Designing a Minibinder Against a BRCT Domain's Tryptophan and Its Neighboring Strand

A tryptophan stands out in the loops of this site, offering a binder a broad aromatic surface. Beside it runs a strand whose backbone can pair with a strand from a partner, and close by are several acidic residues. The target is a BRCT domain-containing protein from Malus, the apple genus, and the binder is an 88-residue minibinder. All structures and effects described here were computed from models and scores of the interface; none was measured in an experiment.

Target sequence: MTEGSSPAKTFVGVRFLLLGFDPFDKHQVRSKLVDCGGEDVAHYSPNCTHVIVDKIVYDDPVCVAARNDAKTLVTALWVHHSFDVELPIDPTWKMGPRSSHVSI

Starting binder sequence: SPDGPLLTVNFRPDRASGALAIVVMVRIPEDAEMSEEELVAVIKEYLERVLEAFRRGDRRAMRRIVNELRRYLRRKGYEVQIQMRVRQ

Predicted starting complex, target first:
Amino acid sequence: MTEGSSPAKTFVGVRFLLLGFDPFDKHQVRSKLVDCGGEDVAHYSPNCTHVIVDKIVYDDPVCVAARNDAKTLVTALWVHHSFDVELPIDPTWKMGPRSSHVSI
Amino acid sequence: SPDGPLLTVNFRPDRASGALAIVVMVRIPEDAEMSEEELVAVIKEYLERVLEAFRRGDRRAMRRIVNELRRYLRRKGYEVQIQMRVRQ
Repeated sequence: MTEGSSPAKTFVGVRFLLLGFDPFDKHQVRSKLVDCGGEDVAHYSPNCTHVIVDKIVYDDPVCVAARNDAKTLVTALWVHHSFDVELPIDPTWKMGPRSSHVSI
Repeated sequence: SPDGPLLTVNFRPDRASGALAIVVMVRIPEDAEMSEEELVAVIKEYLERVLEAFRRGDRRAMRRIVNELRRYLRRKGYEVQIQMRVRQ
């Protein structure tokens, strides 16, 4: 018995740019995105849908650009939580330090 | 507090097909009346009704039941987000 079903398609349609991560964290986040259908675009472009930063700094030029261009601006937490629930969660939902996850 | 405990309920009644996926995220206030177990039971009851509507193809009923759950939880003091995906 394989682990068996098709990989989750959580990030299909997500064309992402990762910024500001150290190499280890970048690899972890990128692997989740790519394994679940995301596309690493490498450069900020009209094709980019998601800008994923280590920390959102309101006045940072890339954060300003993402807002002006109506791109989704999120941190690694969004990636990890969406991966866990197999669905891209609302990027405005703030996660707390204590959480529990129930599958039914 | 905006940092209160978060409960995430992931409902996937047919994981192989992925035809229906519902994620209910609830932030629990410090003065919540229900235990986590009771909260999960209530959410499950509503989501089973959504599944019944899904099986008969009644998309309008599905939305209505999700809205009922959202309103119920908000009246009880929970902050809530519900995301539903239906595949053809």

The tryptophan is the target's Trp93, and the pairing strand runs from Ser100 to Ile104. In the starting model, the binder's first strand paired with that target strand, while Met25, Glu79 and Gln81 of the binder lay against Trp93. The acidic residues are the target's Asp84, Glu86 and Asp90. Each step below was compared with the parent, meaning the best design so far.

Step 1. The swaps were R12E, in a loop after the binder's first strand, and Q81F, on its third strand. The pair was far less likely to bind, by the model, so the starting design stayed the parent. Arg12 had reached the backbone of the target's Val85 and Glu86 with its side chain and rested against Glu86. Gln81 had hydrogen bonded to Asp90 and touched Trp93. With both changed, the model could not place the binder reliably, so there are no new contacts to read. A glutamate near the target's acidic Glu86 probably invites repulsion, but the two swaps were not tested apart.

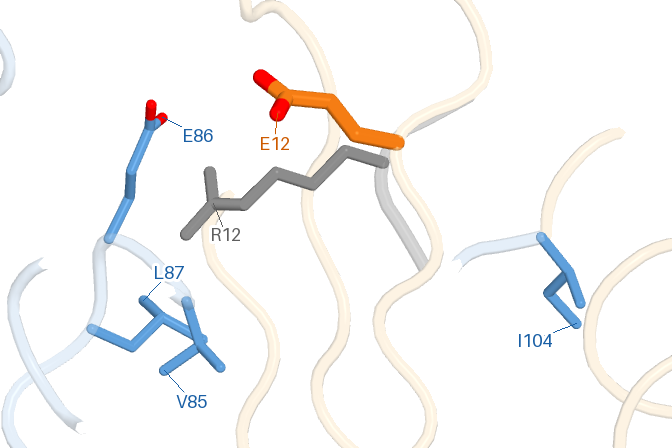
Close-up of R12E, with the old side chain in gray, the new one in orange and the target's Val85, Glu86, Leu87 and Ile104 in blue. The close-ups each come from a single predicted structure, whose polar contacts are dashed; the description keeps to bonds found in a majority of the models.

Step 2. Three swaps came together: L6K on the first strand, M25A on the second and Q83E on the third. Together they were predicted to impair binding severely, and the parent was unchanged. Leu6 had lain against the target's Trp93, Met95 and Ser99, and Met25 against Ile89 and Trp93. Gln83 had covered Leu87, Ile89 and Asp90 while hydrogen bonding to the backbone of Pro88 and Asp90. The altered binder had no trustworthy placement. The trio traded greasy surface for charge at 6, bulk for a small side chain at 25 and a neutral group for a negative one at 83; any of these could plausibly hurt, and the model cannot say which did.

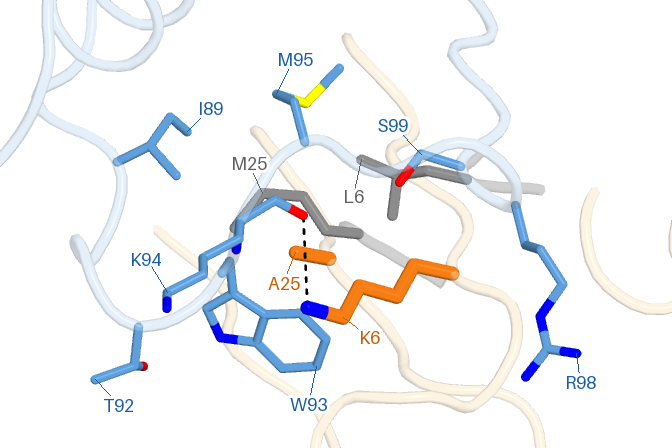
Close-up of L6K and M25A, with the target's Ile89, Thr92, Trp93, Lys94, Met95, Arg98 and Ser99.

Step 3. Here N10T, on the first strand, was joined by R27M, on the second. The double swap was predicted to improve binding, and it became the new parent. Asn10 had hydrogen bonded to the backbone of the target's Val85; Thr10 instead bonded to His101 and Ser103, while still touching Val85 and His101 and keeping its strand pairing with Val102 and Ile104. At 27, arginine's hydrogen bond to the backbone of Lys94 gave way to methionine's contact with Trp93. Elsewhere, Arg12 lost its backbone pairing with Ile104, and Gln83 lost its contact with Asp90. Threonine's mix of a hydroxyl and a methyl may suit this spot, though the gain cannot be assigned to either swap.

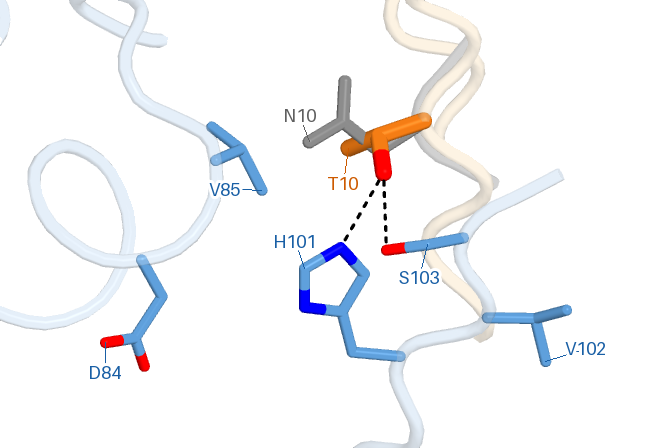
Close-up of N10T, with the target's Asp84, Val85, His101, Val102 and Ser103.

Step 4. A single swap, Q83Y, changed the middle of the third strand. It made the design far more likely to bind, by the model, and was carried forward. Gln83 had touched the target's Leu87 and Ile89 and hydrogen bonded to the backbone of Pro88 and Asp90. Tyr83 kept the bond to Asp90, lost the one to Pro88, and added Val85 to the residues it covered. The contacts around it shifted too: Thr8 moved from His101 to His81, gaining a hydrogen bond there, and Arg12 came to rest on Asp84 while losing its bond to the backbone of Val85. Thr10 also let go of Val85. The likeliest reason for the gain is tyrosine's larger aromatic surface, set among nonpolar target side chains.

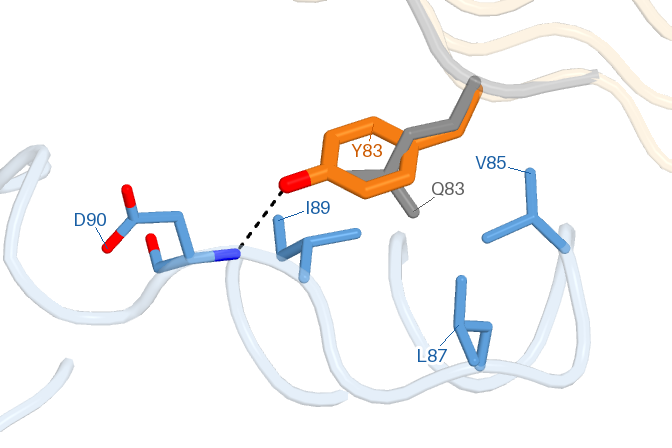
Close-up of Q83Y, the old binder laid onto the new pose, with the target's Val85, Leu87, Ile89 and Asp90.

Step 5. V40S fell on the binder's first helix. Predicted binding hardly moved, and the parent was kept. Val40 had rested on the target's Val102; Ser40, smaller and more polar, made only faint contact with Val102 and Ile104. The loss of that contact seems to have cost little, which suggests that this part of the helix adds only modestly to the interface.

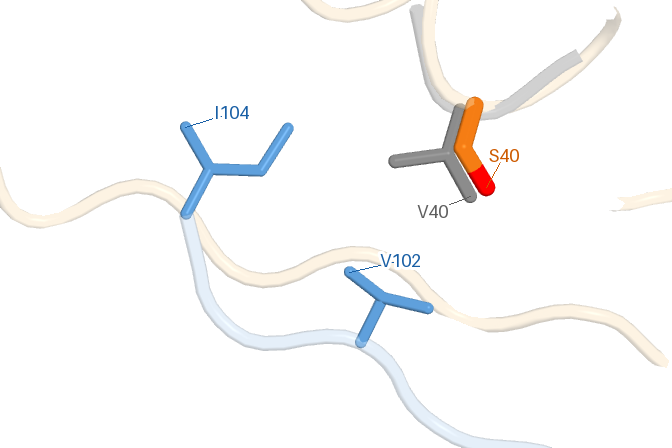
Close-up of V40S, with the target's Val102 and Ile104.

Step 6. The swaps were F11S, on the first strand, and R85N, on the third. This pair was less likely to bind, by the model, and was not carried forward. Phe11 had lain against the target's Ile104, which Ser11 scarcely reached. Arg85 had formed a salt bridge with Glu86 and touched both Val85 and Glu86, whereas Asn85 touched only Val85. Ala21 gained a contact with Val85, evidently not enough to compensate. Asparagine carries no charge and cannot replace a salt bridge, but the lost aromatic ring may have mattered as well.

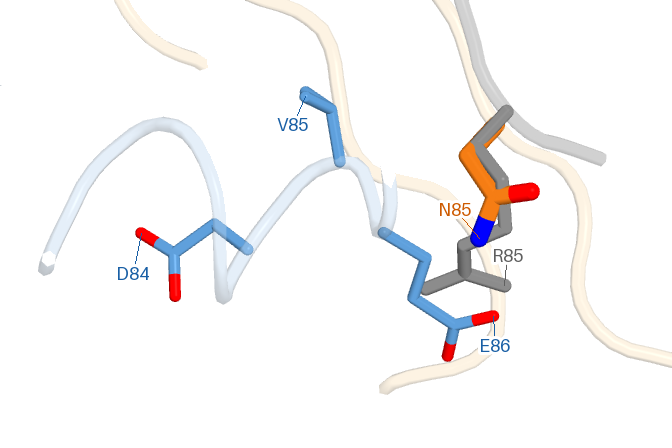
Close-up of R85N, with the target's Asp84, Val85 and Glu86.

Step 7. R12K, in the loop, was paired with R85E, on the third strand. Predicted binding fell sharply, and the parent remained in place. Before the change, Arg12 formed a salt bridge with the target's Asp84, and Arg85 formed one with Glu86. Afterward, the model gave no dependable placement. Lysine keeps the positive charge at 12, while glutamate reverses it at 85, right beside Glu86. That makes R85E the likelier culprit, though this step alone does not prove it.

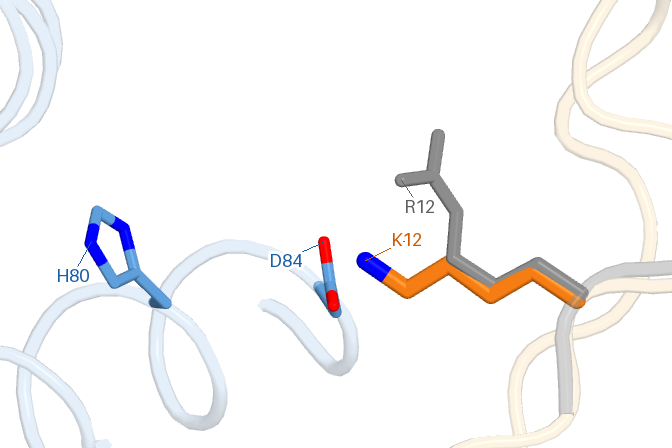
Close-up of R12K, the variant laid onto the earlier design's pose, with the target's His80 and Asp84.

Step 8. Three swaps were combined: A21G and V23F on the second strand, and R85Y on the third. The combination was far less likely to bind, by the model, and was set aside. Ala21 had made only light contact with the target's Asp84 and Val85, Val23 had rested on His81 and Val85, and Arg85 had held Glu86. None of the replacements can be judged from contacts, because the complex was not placed with confidence. Losing the positive charge at 85 is one plausible cause, with the bulkier phenylalanine at 23 another.

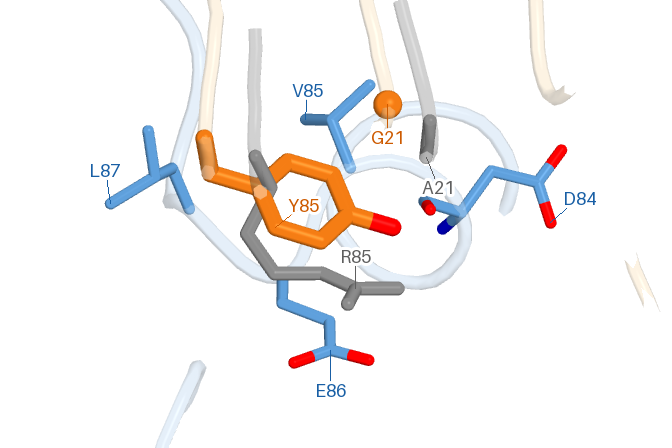
Close-up of R85Y and A21G, with the target's Asp84, Val85, Glu86 and Leu87.

Step 9. R85Y was tried by itself. It too was predicted to impair binding severely, so the parent kept its arginine. This swap alone is therefore enough to do great harm. Tyr85 held no lasting contact with the target, where Arg85 had touched Val85 and Glu86 and bridged to the latter. The disturbance spread: Arg12 lost its contact and salt bridge with Asp84, and Thr8 moved off His81 onto Val85. Leu6 now touched His81, and Thr10 touched Val85. Tyrosine, being neutral, cannot form the salt bridge that arginine made, which probably explains at least part of the loss.

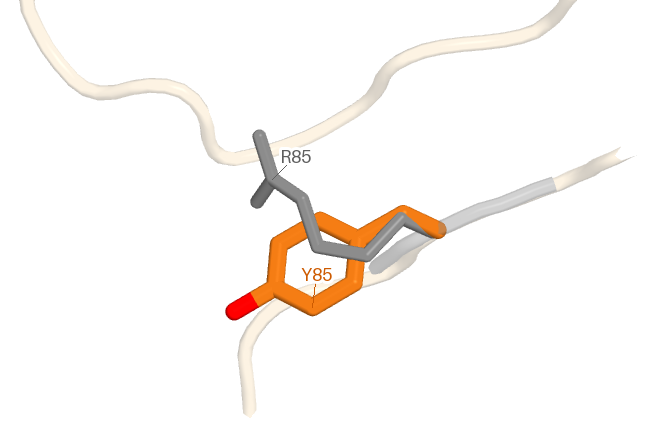
Close-up of R85Y, the old binder laid onto the new pose, with no target residue close enough to be drawn.

Step 10. Q81N shortened a side chain on the third strand. The model saw no real difference, and the parent stood. Gln81 had hydrogen bonded to the target's Asp90 and touched both Asp90 and Trp93; Asn81 kept only Trp93. Thr8 also gained contact with His101 but lost its hydrogen bond to His81. The bond to Asp90 therefore appears to contribute little on balance.

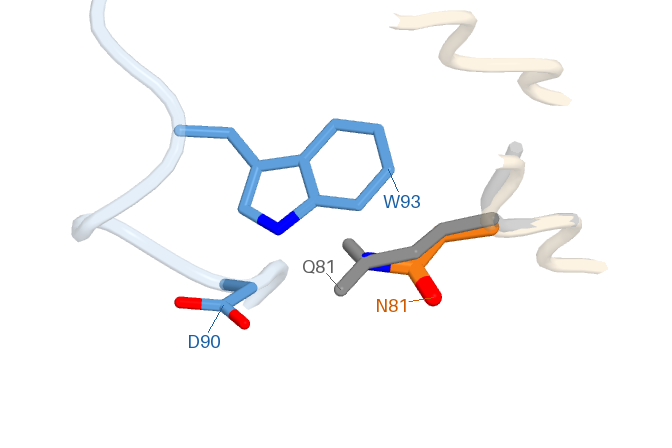
Close-up of Q81N, with the target's Asp90 and Trp93.

Step 11. T10V, on the first strand, came with M25L, on the second. Together they were predicted to weaken binding, and the parent was retained. Val10 still touched the target's His101 and kept its strand pairing with Val102 and Ile104, but it lost threonine's hydrogen bond to His101. Leu25 still reached Trp93 but no longer Ile89. Thr8 lost its hydrogen bond to His81 as well. Valine has no hydroxyl to form such a bond, a likely part of the cost, yet the leucine may share the blame.

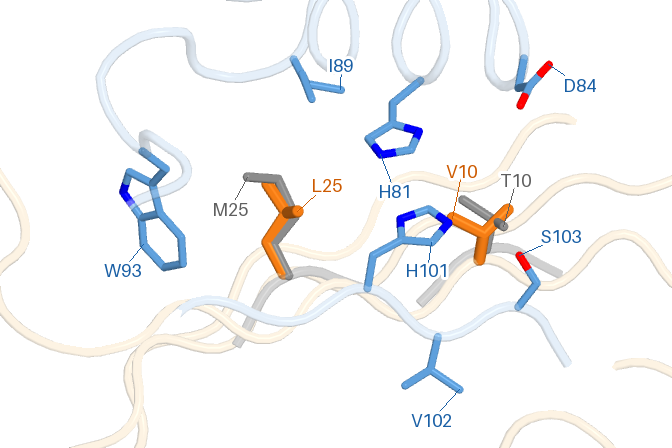
Close-up of T10V and M25L, with the target's His81, Asp84, Ile89, Trp93, His101, Val102 and Ser103.

Step 12. T8S removed one methyl group from the first strand. The smaller residue was more likely to bind, by the model, and the design became the new parent. Ser8 did everything Thr8 had done: it hydrogen bonded to the target's His81, touched His81 and Met95, and paired with Ser100 and Val102. The contacts, then, do not explain the improvement.

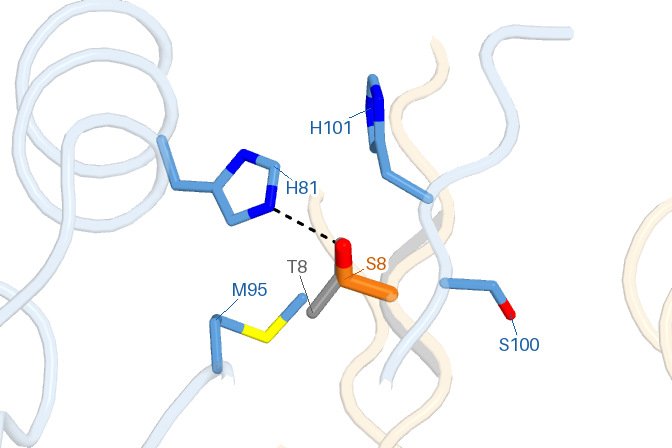
Close-up of T8S, with the target's His81, Met95, Ser100 and His101.

Step 13. M27K, on the second strand, was combined with L47G, on the first helix. The outcome was level with the parent, which was kept. Lys27 still lay against the target's Trp93, as Met27 had. Leu47 had only grazed Ile104, and Gly47 had no steady contact at all. Leu6 picked up a contact with Lys94, and Arg12 regained its backbone pairing with Ile104. Position 47 seems to lie at the fringe of the interface, so little was there to lose.

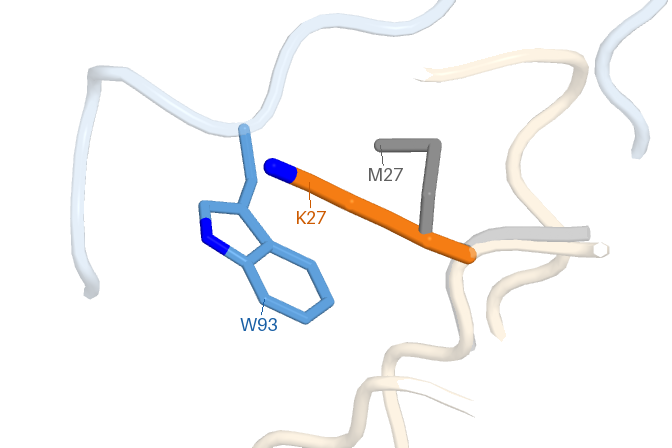
Close-up of M27K, with the target's Trp93.

Step 14. The swaps were L6V on the first strand, R12K in the loop and M27R on the second strand. As a set they were predicted to improve binding, and they were carried forward. Every listed contact survived: Val6 still met the target's Trp93 and Met95 and kept its backbone bonds to Ser99 and Ser100, Lys12 kept the salt bridge with Asp84, and Arg27 still lay against Trp93. Lysine retains the positive charge that faces Asp84, which may be why R12K was tolerated here. The contacts do not show where the gain came from.

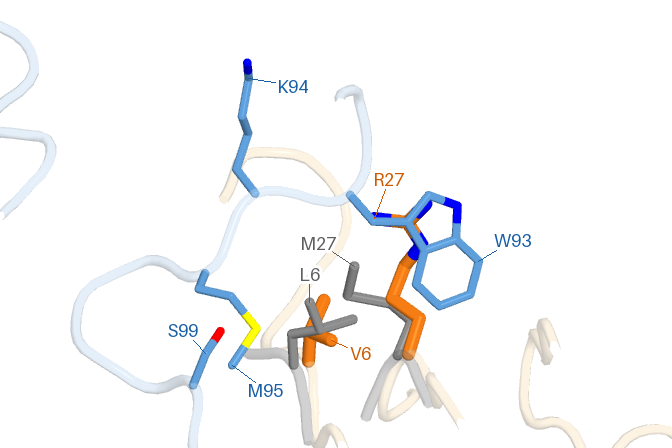
Close-up of L6V and M27R, with the target's Trp93, Lys94, Met95 and Ser99.

Step 15. S8T restored threonine on the first strand. Binding was predicted to suffer, and the parent kept its serine. Thr8 held its strand pairing with the target's Ser100 and Val102 but gave up the hydrogen bond and contact with His81, resting on His101 instead. Thr10 gained a hydrogen bond to Ser103, which did not make up the difference. The extra methyl may make the position by His81 harder to hold, although threonine had managed it in an earlier parent.

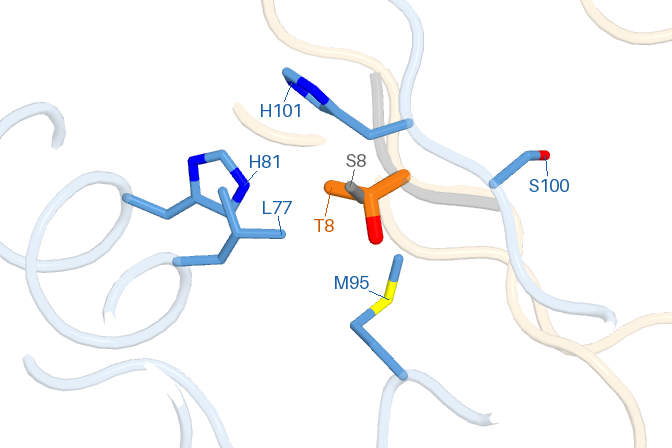
Close-up of S8T, with the target's Leu77, His81, Met95, Ser100 and His101.

Step 16. V6L brought back leucine at the start of the first strand. Predicted binding was essentially unchanged, and the parent stayed. Leu6 touched the target's Trp93 and Met95, as Val6 had, and added Lys94; its backbone bonds to Ser99 and Ser100 held. Met25, meanwhile, lost its contact with Ile89. Both side chains are nonpolar, and either seems to serve here.

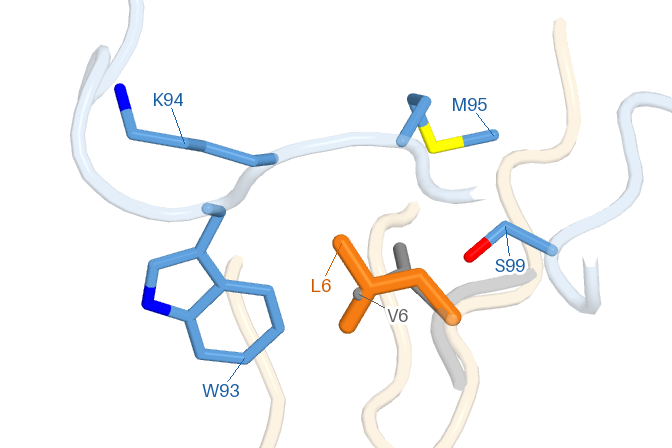
Close-up of V6L, with the target's Trp93, Lys94, Met95 and Ser99.

The best design overall was the one from step 14, far more likely to bind than the starting design, by the model. It differs from the start by L6V, T8S, N10T, R12K and Q83Y; position 27 went from arginine to methionine and back.

Final binder sequence: SPDGPVLSVTFKPDRASGALAIVVMVRIPEDAEMSEEELVAVIKEYLERVLEAFRRGDRRAMRRIVNELRRYLRRKGYEVQIYMRVRQ

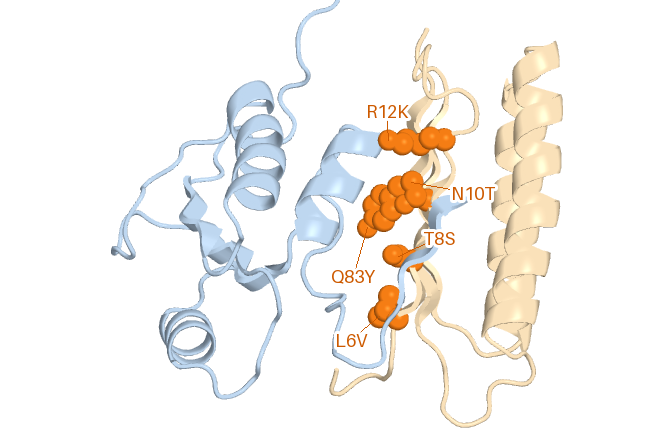
The whole final complex, with the target in pale blue, the binder in pale orange and the side chains that differ from the start as orange spheres.

What does this target want from a binder? The predictions favor a first strand that pairs with the target's Ser100 to Ile104. On that strand, position 6 should be nonpolar, with valine and leucine about equal. Position 8 favors serine over threonine, a preference seen in both directions. Threonine looks good at 10, but its rivals there were only tested alongside other swaps.

The clearest single gain was tyrosine at 83, lying over Val85, Leu87 and Ile89. Arginine at 85 is the clearest residue to keep: tyrosine alone did great harm, and asparagine and glutamate appeared only in pairs that did worse. Position 12 accepts arginine or lysine, both able to pair with Asp84.

Around Trp93, methionine at 25 is the safer choice, though alanine and leucine were never tried there alone. Position 27 tolerates methionine, lysine or arginine, and 81 accepts glutamine or asparagine. On the helix, position 40 is forgiving.

Above all, the predictions advise against placing negative charge near the target's Asp84, Glu86 and Asp90. Every set of swaps that did so fell far behind, even though no such swap was tested alone.